# Fitting a helical minibinder to Immunity protein 41

The starting design is a 78-residue helical minibinder that lays its second helix across Immunity protein 41, a protein from Pseudomonadota, while its first helix meets one edge of the site. All structures and binding outcomes here are computed, not measured.

Target sequence: MDAYTVIARNHPWSGEFDETSFRACLYEDATWSQDEYWKVEWALFQLVGAVGSDPELRRRAFRLFSATFSLFAAHLDPNDVYTIQNMEPEKLYEAKERFQLVFEGFFAGEMPDLSAGFDERNPLLSSGS

Starting binder: SLTPREQDQKAMIAEFRQKILDLIEEYGASDYEIRVAYAQKRKFKQAVRAGELSNGQLRKLANENFNAALDYVREQHQ

The predicted pose of the binder on its target:
Amino acid sequence: MDAYTVIARNHPWSGEFDETSFRACLYEDATWSQDEYWKVEWALFQLVGAVGSDPELRRRAFRLFSATFSLFAAHLDPNDVYTIQNMEPEKLYEAKERFQLVFEGFFAGEMPDLSAGFDERNPLLSSGS
Amino acid sequence: SLTPREQDQKAMIAEFRQKILDLIEEYGASDYEIRVAYAQKRKFKQAVRAGELSNGQLRKLANENFNAALDYVREQHQ
């Protein structure tokens, strides 16, 4: 699966939207899919060189960032109707920090060194030579 | 491969998604309203996965769940 397809399958208005994508699992099943997150993170690493010159990529990535960040906020708000069903507090904190650094790096055009702050390795990045 | 019954269920799930997208665009739904709408879709998907209802019953349930979301959103935009 190429990196542009990963972004498209996470965009609900795309004809390529996938009901098993990271976005779908998070919104529709209230479930953090780690495997689908790894695909999203991998795709951002592949596409960061295009962020300055591809407005549709920027728009779709921003929609995914904004939508996901709002669900973190909803989870942390005890008065909201939404909770991520499969995350312990410390795992949620780590996922949120990583998610934010990855997307901020993508929009800035320079991906972060994740090995400095996180023990978990993205298997799709470590196997890509 | 999917049976005709399972193909129909997949189509119901995709149709529900499109109705939510149309609702969001028509009303300019807030983030909270969007979460309420997806909670209704989640109830429907759980009923599909449970495997206890006929496709006719699932079609009725999908309509009921979506109308609950629609009614909520409309009430917020009066």

In the middle of the interface, the binder's Tyr38 rests against target Tyr27 and Glu28. To one side, its Lys41, Arg42, Lys45 and Arg49 face the target's acidic pair, Glu28 and Asp29. To the other, its Tyr32 and Arg35 meet the loop around target Asp80. From helix 1, its Arg17, Leu21 and Glu25 reach the target stretch between Pro12 and Glu19.

Each round applies swaps to the working design, meaning the best one so far. Residues belong to the binder unless labelled as the target's.

## Helix 1 and the acidic patch

Round 1 makes p.Asp8Glu, at a helix 1 position with no lasting target contact. After the swap, predicted affinity is about equal to the working design's. Glu8 keeps the charge and finds no steady partner either.

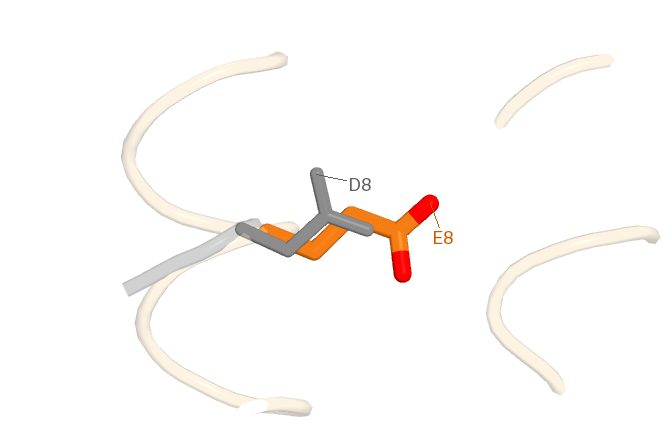
The p.Asp8Glu site, with the old side chain gray and the new one orange; target residues, blue in close-ups, are too distant to appear here. Only one of the repeated predictions is pictured each time, with dashes for its possible hydrogen bonds; the discussion ignores those that don't recur across predictions.

Round 2 combines p.Leu21Tyr, p.Arg42Leu and p.Arg49Met. Leu21 lies against target Pro12 and Trp13, Arg42 hydrogen-bonds to the backbone of target Tyr27 and covers the next three residues, and Arg49 pairs with target Asp29. Modelling places the variant roughly level with the working design, which stays.

Tyr21 now hydrogen-bonds to target Glu28, Leu42 leans on target Asp29 and Gln85, and Met49 has no regular partner. Elsewhere, Lys41 gains a salt bridge to target Asp29, while Glu25 loses its hydrogen bond to target Trp13. Gains and losses may cancel.

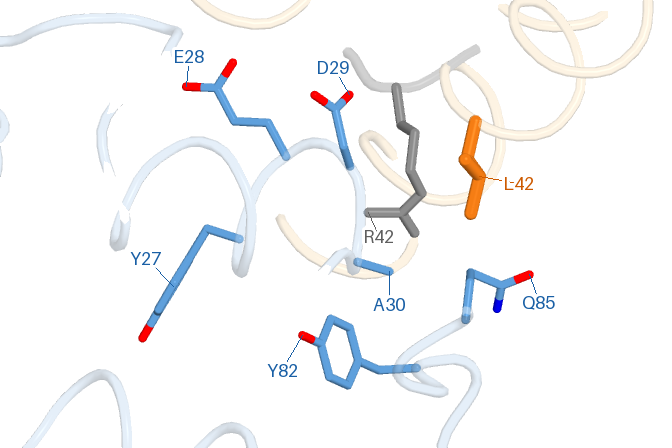
The p.Arg42Leu site with target Tyr27, Glu28, Asp29, Ala30, Tyr82 and Gln85.

## The face of helix 2

Round 3 brings p.Tyr32Arg, p.Tyr38Lys and p.Lys41Tyr. Tyr32 sits on target Asp80 and Val81, Tyr38 on target Tyr27 and Glu28, and Lys41 bridges to target Glu19 and Glu28. The variant is predicted to bind far less tightly, and has no reliable placement. Added positive charge might seem suited to an acidic surface, but it may be a poor trade for two aromatic rings.

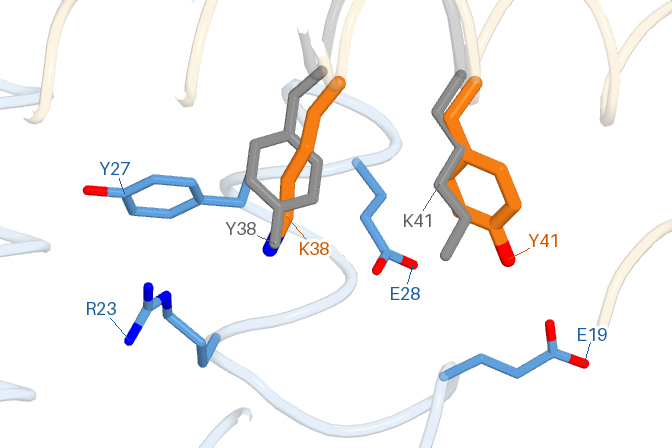
Swaps p.Tyr38Lys and p.Lys41Tyr with target Glu19, Arg23, Tyr27 and Glu28.

Round 4 tries p.Leu21Arg, p.Tyr38Arg and p.Arg42Lys, changing the leucine on target Pro12 and Trp13 and two residues on target Tyr27 and Glu28. In the prediction, the set seems to strongly disfavor complex formation. No dependable pose emerges, so the cause cannot be pinned on one swap.

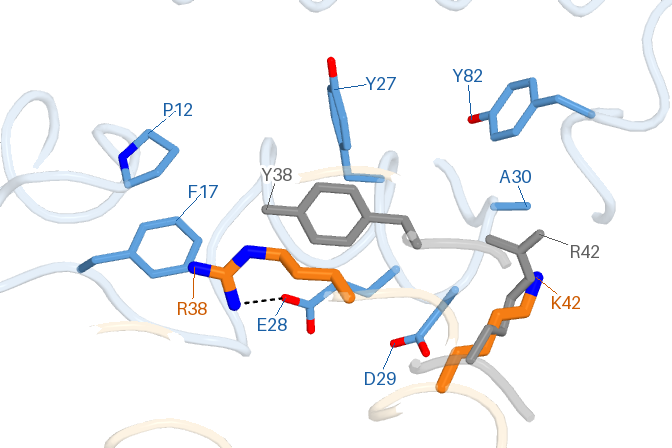
Swaps p.Arg42Lys and p.Tyr38Arg with target residues including Tyr27, Glu28, Asp29 and Ala30.

Round 5 applies p.Asp31Ala, p.Tyr38Lys and p.Lys45Met. Asp31 grazes target Ser70, Tyr38 covers target Tyr27 and Glu28, and Lys45 bridges to the acidic pair. As a result, computed affinity falls steeply, and the binding geometry is uncertain. Rounds 3 to 5 all remove Tyr38, which casts suspicion on that loss without isolating it.

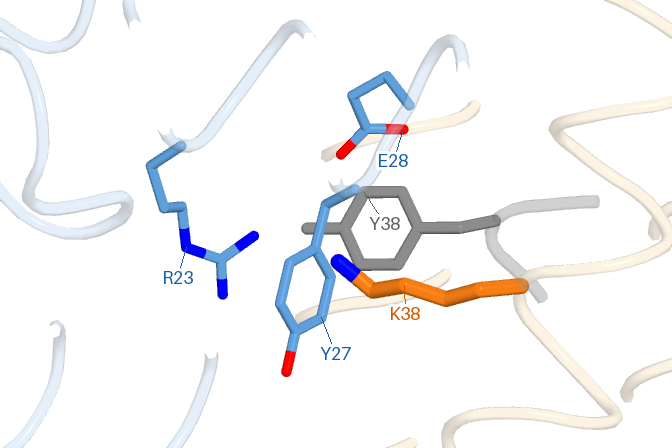
The p.Tyr38Lys site with target Arg23, Tyr27 and Glu28.

Round 6 makes p.Leu21Tyr, p.Glu25Val and p.Tyr32His. Leu21 and Glu25 both contact target Trp13, and Tyr32 lies on target Asp80 and Val81. After these swaps, the binder is expected to lose much of its affinity, and it cannot be placed with confidence. Tyr21 is tolerated in round 2's combination, so the other two swaps are likelier causes.

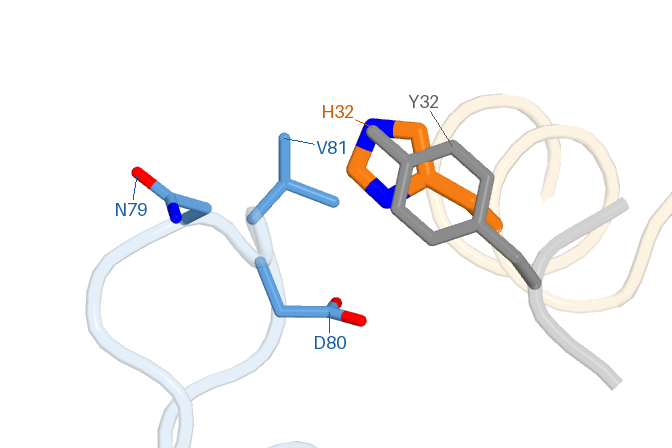
The p.Tyr32His site with target Asn79, Asp80 and Val81.

Round 7 combines p.Tyr38His, p.Lys45Arg and p.Arg49Met, changing the ring on target Tyr27 and Glu28 and two salt-bridging partners of the acidic pair. The prediction puts it far below the working design.

His38 keeps the tyrosine's neighbours, Arg45 bridges only to target Asp29, and Met49 makes no stable contact. Leu21 and Glu25 also let go of the target's Pro12 and Trp13 loop. Changes on helix 2 may therefore alter how helix 1 sits.

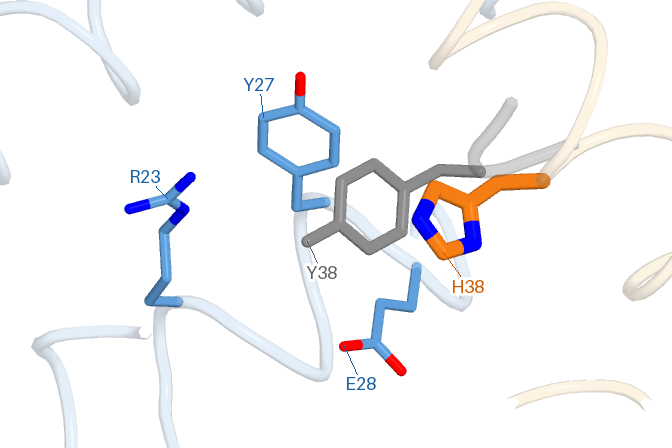
The p.Tyr38His site with target Arg23, Tyr27 and Glu28.

Round 8 tests p.Ile34Tyr alone, where the isoleucine nestles against target Tyr27. The modelled complex binds far less tightly and has no trustworthy pose. Plausibly, a long aromatic side chain does not fit a space that suits compact isoleucine.

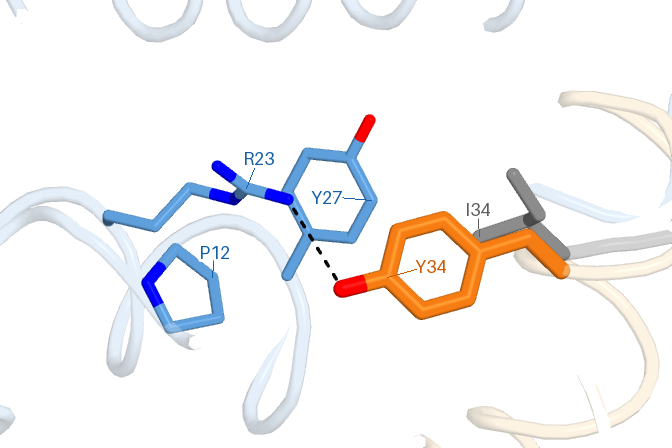
The p.Ile34Tyr site with target Pro12, Arg23 and Tyr27.

## The rim and the Asp80 loop

Round 9 brings p.Ile13Thr, p.Leu21Val and p.Arg49Asn. Ile13 brushes target Glu19, Leu21 meets target Pro12 and Trp13, and Arg49 pairs with target Asp29. The set seems to leave predicted complex formation about unchanged, and is not kept.

None of the new residues holds a target contact, but Lys41 gains a bridge to target Asp29 and Arg42 a hydrogen bond to the backbone of target Glu28. The original rim contacts appear dispensable, or at least replaceable.

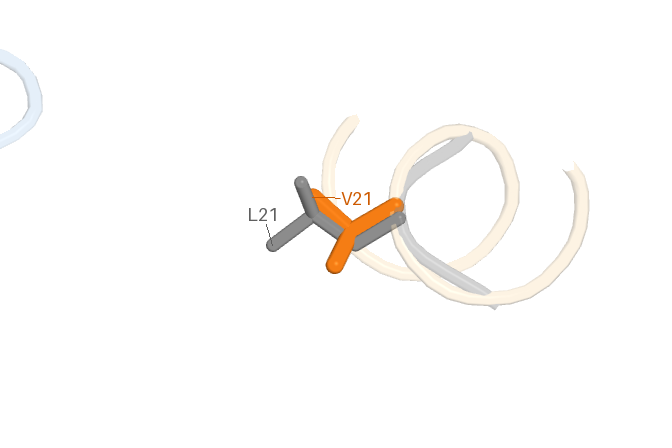
The p.Leu21Val site, with the old binder laid onto the new pose and no target residue near enough to draw.

Round 10 isolates p.Tyr32His, at the ring lying on target Asp80 and Val81. Predicted affinity drops sharply. His32 only skims those two residues, suggesting that the smaller, more polar ring cannot cover the loop as tyrosine does. This swap alone could account for round 6.

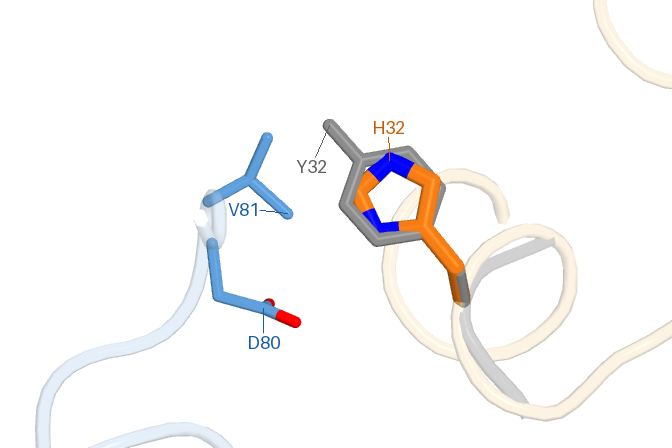
The p.Tyr32His site with target Asp80 and Val81.

## Around target Tyr27 and Ser70

Round 11 makes p.Arg42Asn. The arginine hydrogen-bonds to the backbone of target Tyr27 and stretches over target Glu28, Asp29 and Ala30. After the swap, the binder shows a large loss in computed affinity.

Asn42 hydrogen-bonds to the backbone of target Glu28, but the packing is gone. Since leucine is tolerated here in round 2, albeit with other swaps, nonpolar contact may matter more than arginine's charge.

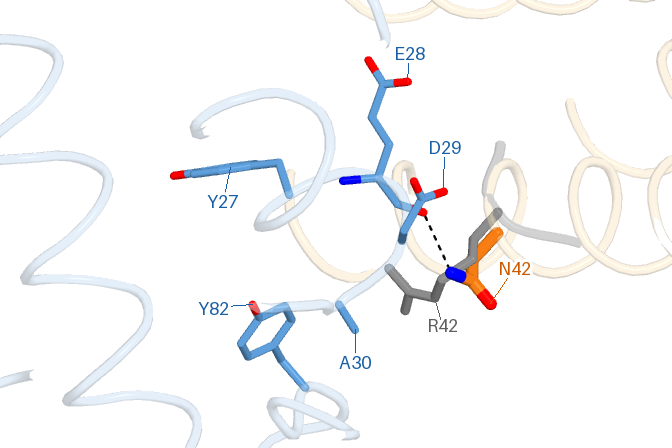
The p.Arg42Asn site with target Tyr27, Glu28, Asp29, Ala30 and Tyr82.

Round 12 makes p.Asp31Gln, where the aspartate just reaches target Ser70. Modelling places it above the working design, so Gln31 is carried forward.

The glutamine makes only glancing contact with target Tyr27 and Ser70, and Lys45 adds packing against target Glu28. Such small changes explain little. One possibility is that removing a negative charge eases the approach to an acidic surface. Round 5 also removes it, but its other swaps could mask any benefit.

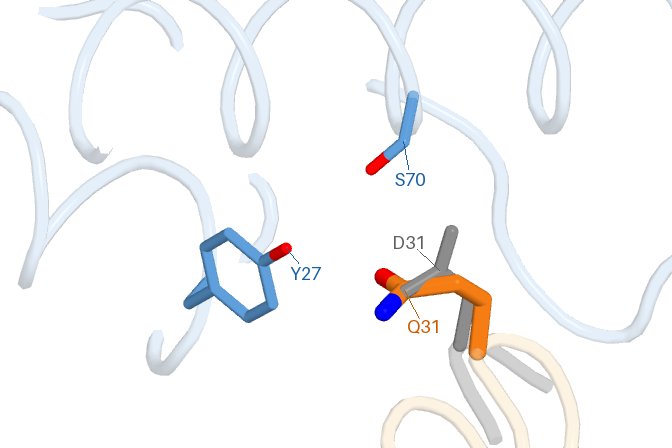
The p.Asp31Gln site with target Tyr27 and Ser70.

Round 13 combines p.Lys10Ile, p.Arg35Leu and p.Tyr38Glu. Lys10 has no steady partner, Arg35 bridges to target Asp80 while lying against target Leu71, Ala74 and Tyr82, and Tyr38 covers target Tyr27 and Glu28. The variant is predicted to bind far less tightly than the new working design, with no reliable pose. Leucine cannot form a salt bridge, and glutamate could repel target Glu28, so either may contribute.

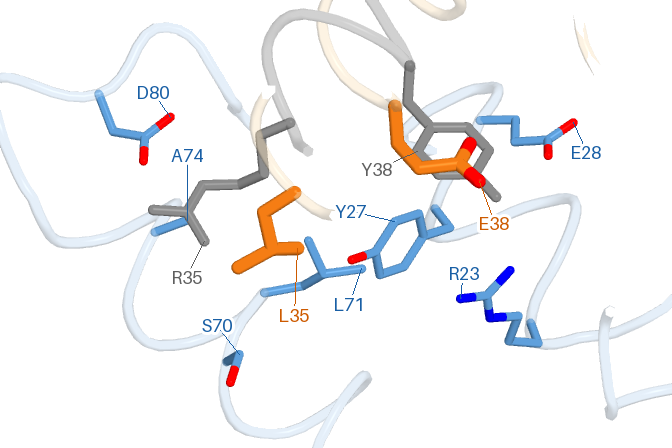
Swaps p.Arg35Leu and p.Tyr38Glu with target residues including Tyr27, Glu28, Leu71, Ala74 and Asp80.

## Target Glu19, Glu28 and Asp29

Round 14 applies p.Ile13Arg, p.Leu21Phe and p.Lys45Ile. In the working design, Ile13 rests on target Glu19, Leu21 on target Pro12 and Trp13, and Lys45 bridges to the acidic pair. As modelled, the swaps seem to disfavor complex formation heavily.

Arg13 gains a salt bridge to target Glu19, and Phe21 keeps the leucine's partners. Ile45 touches target Glu28 without either bridge, and Arg17 loses its hydrogen bond to the backbone of target Pro12. A nonpolar group beside the acidic pair may be costly, though its effect is not isolated.

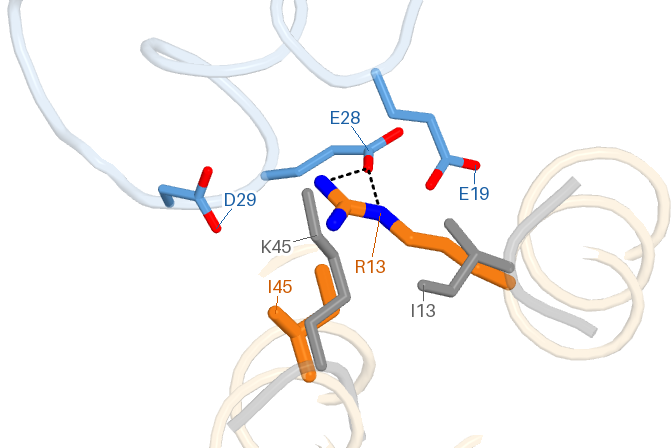
Swaps p.Lys45Ile and p.Ile13Arg with target Glu19, Glu28 and Asp29.

Round 15 changes that same bridging lysine alone, with p.Lys45Asn. Predicted affinity roughly holds, and the working design keeps Lys45.

Asn45 hydrogen-bonds to the backbone of target Glu28, while Arg17 trades its bond to target Pro12 for a salt bridge to target Glu28. A neutral polar residue apparently serves here, so the lost lysine bridges alone are unlikely to explain round 14.

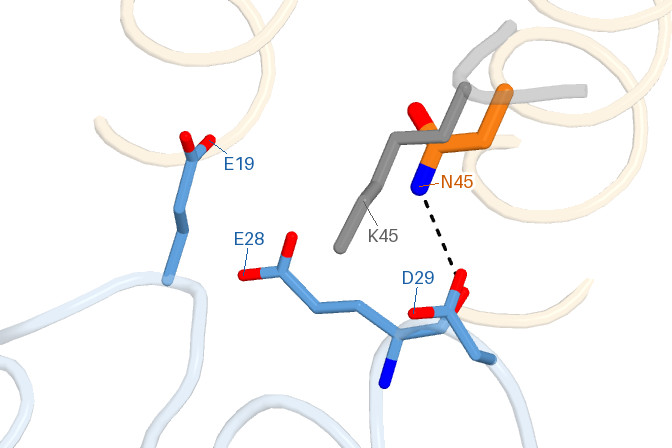
The p.Lys45Asn site with target Glu19, Glu28 and Asp29.

## Helix 2 and its neighbouring helices

Round 16 tries p.Gln31Asn, at the residue lightly touching target Tyr27 and Ser70. Afterwards, expected affinity is on a par with the working design's, and Gln31 stays. Asn31 brushes only target Ser70. That both neutral amides do similarly fits the idea that shedding aspartate's charge matters more than length.

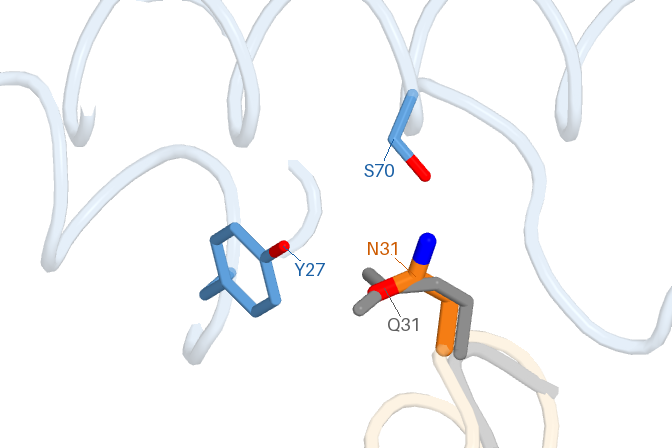
The p.Gln31Asn site with target Tyr27 and Ser70.

Round 17 makes p.Asp71Asn on helix 3, where the aspartate has no persistent target contact. The prediction places it about level with the working design, and it is not adopted. Asn71 also stays clear of the target, suggesting that the value of removing a negative charge depends on where it sits.

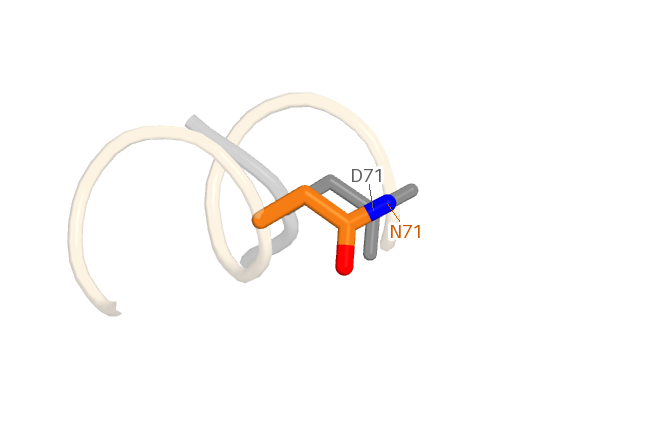
The p.Asp71Asn site, with no target residue near enough to draw.

Round 18 brings p.Arg17Leu, p.Arg35Tyr and p.Val36Ile. Arg17 engages target Pro12, Phe17 and Glu19, Arg35 reaches across target Leu71, Ala74 and Tyr82 to target Asp80, and Val36 grazes target Val81. The complex is predicted to be far weaker, and its geometry is unresolved. Losing two arginines that each combine packing with a salt bridge is a plausible cause.

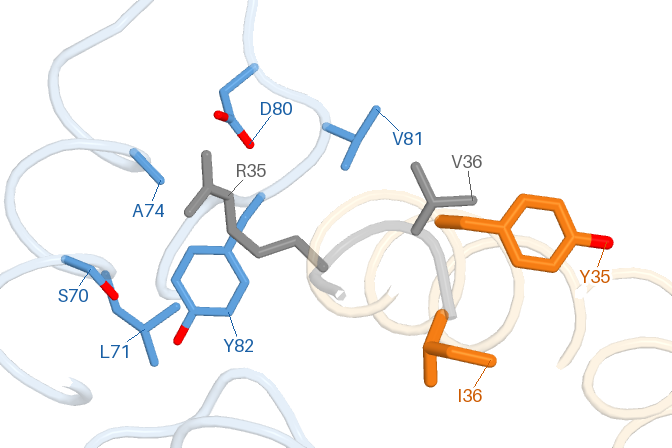
Swaps p.Arg35Tyr and p.Val36Ile, laid onto the earlier design's pose, with target residues including Leu71, Ala74, Asp80, Val81 and Tyr82.

Round 19 combines p.Ile20Val, p.Lys41Leu and p.Phe66Trp. Ile20 on helix 1 and Phe66 on helix 3 have no lasting target contacts, while Lys41 lies against target Glu28 and forms a salt bridge with it. In the prediction, the set seems to strongly favor complex formation, and all three swaps enter the working design.

Leu41 keeps the packing against target Glu28. Arg17 gives up its bond to target Pro12 and now touches and bridges to target Glu28, while Lys10 gains a bridge to target Glu19. Removing the lysine may let helix 1's basic residues engage these acids. Val20 and Trp66 remain off the interface but could adjust how the helices fit together, so no single swap can take the credit.

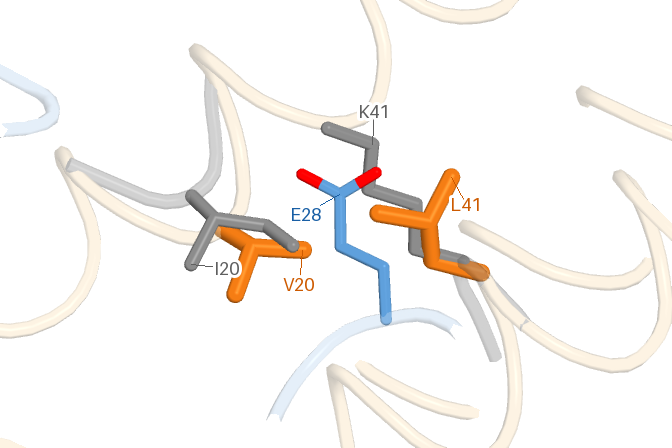
Swaps p.Lys41Leu and p.Ile20Val with target Glu28.

## The whole interface

The best design overall comes from round 19. It carries p.Ile20Val, p.Asp31Gln, p.Lys41Leu and p.Phe66Trp, has a confidently modelled interface, and is predicted to bind far better than the start.

Final binder: SLTPREQDQKAMIAEFRQKVLDLIEEYGASQYEIRVAYAQLRKFKQAVRAGELSNGQLRKLANENWNAALDYVREQHQ

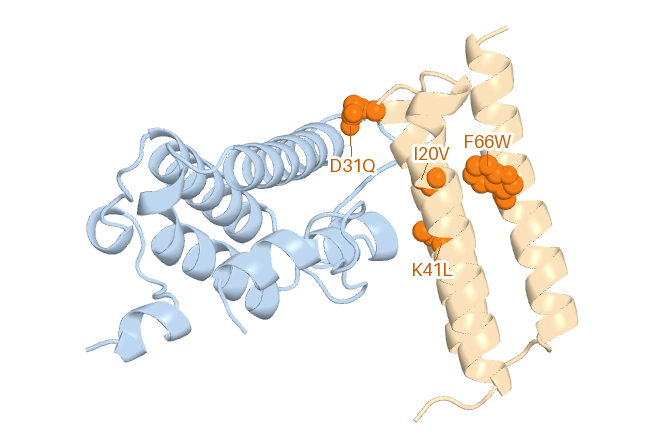
The final complex, with the target pale blue, the binder pale orange and side chains that differ from the start as orange spheres.

The predictions favor close packing along helix 2, with basic residues placed around the target's acids. Single swaps support tyrosine over histidine at binder position 32, compact isoleucine over tyrosine at 34, a side chain with packing surface over asparagine at 42, and a neutral amide over aspartate at 31. Tyr38 on target Tyr27 and Glu28, Arg35 at target Asp80, and Arg17 at target Glu19 and Glu28 also look worth keeping, though that evidence comes from combined swaps. Leu41 is favored as part of a set with Val20 and Trp66.

There is more freedom at binder positions 21 and 49, and position 45 accepts lysine or asparagine. The predictions discourage trading the interface tyrosines for charged residues, adding bulk at 34, or assuming that more positive charge must suit an acidic target.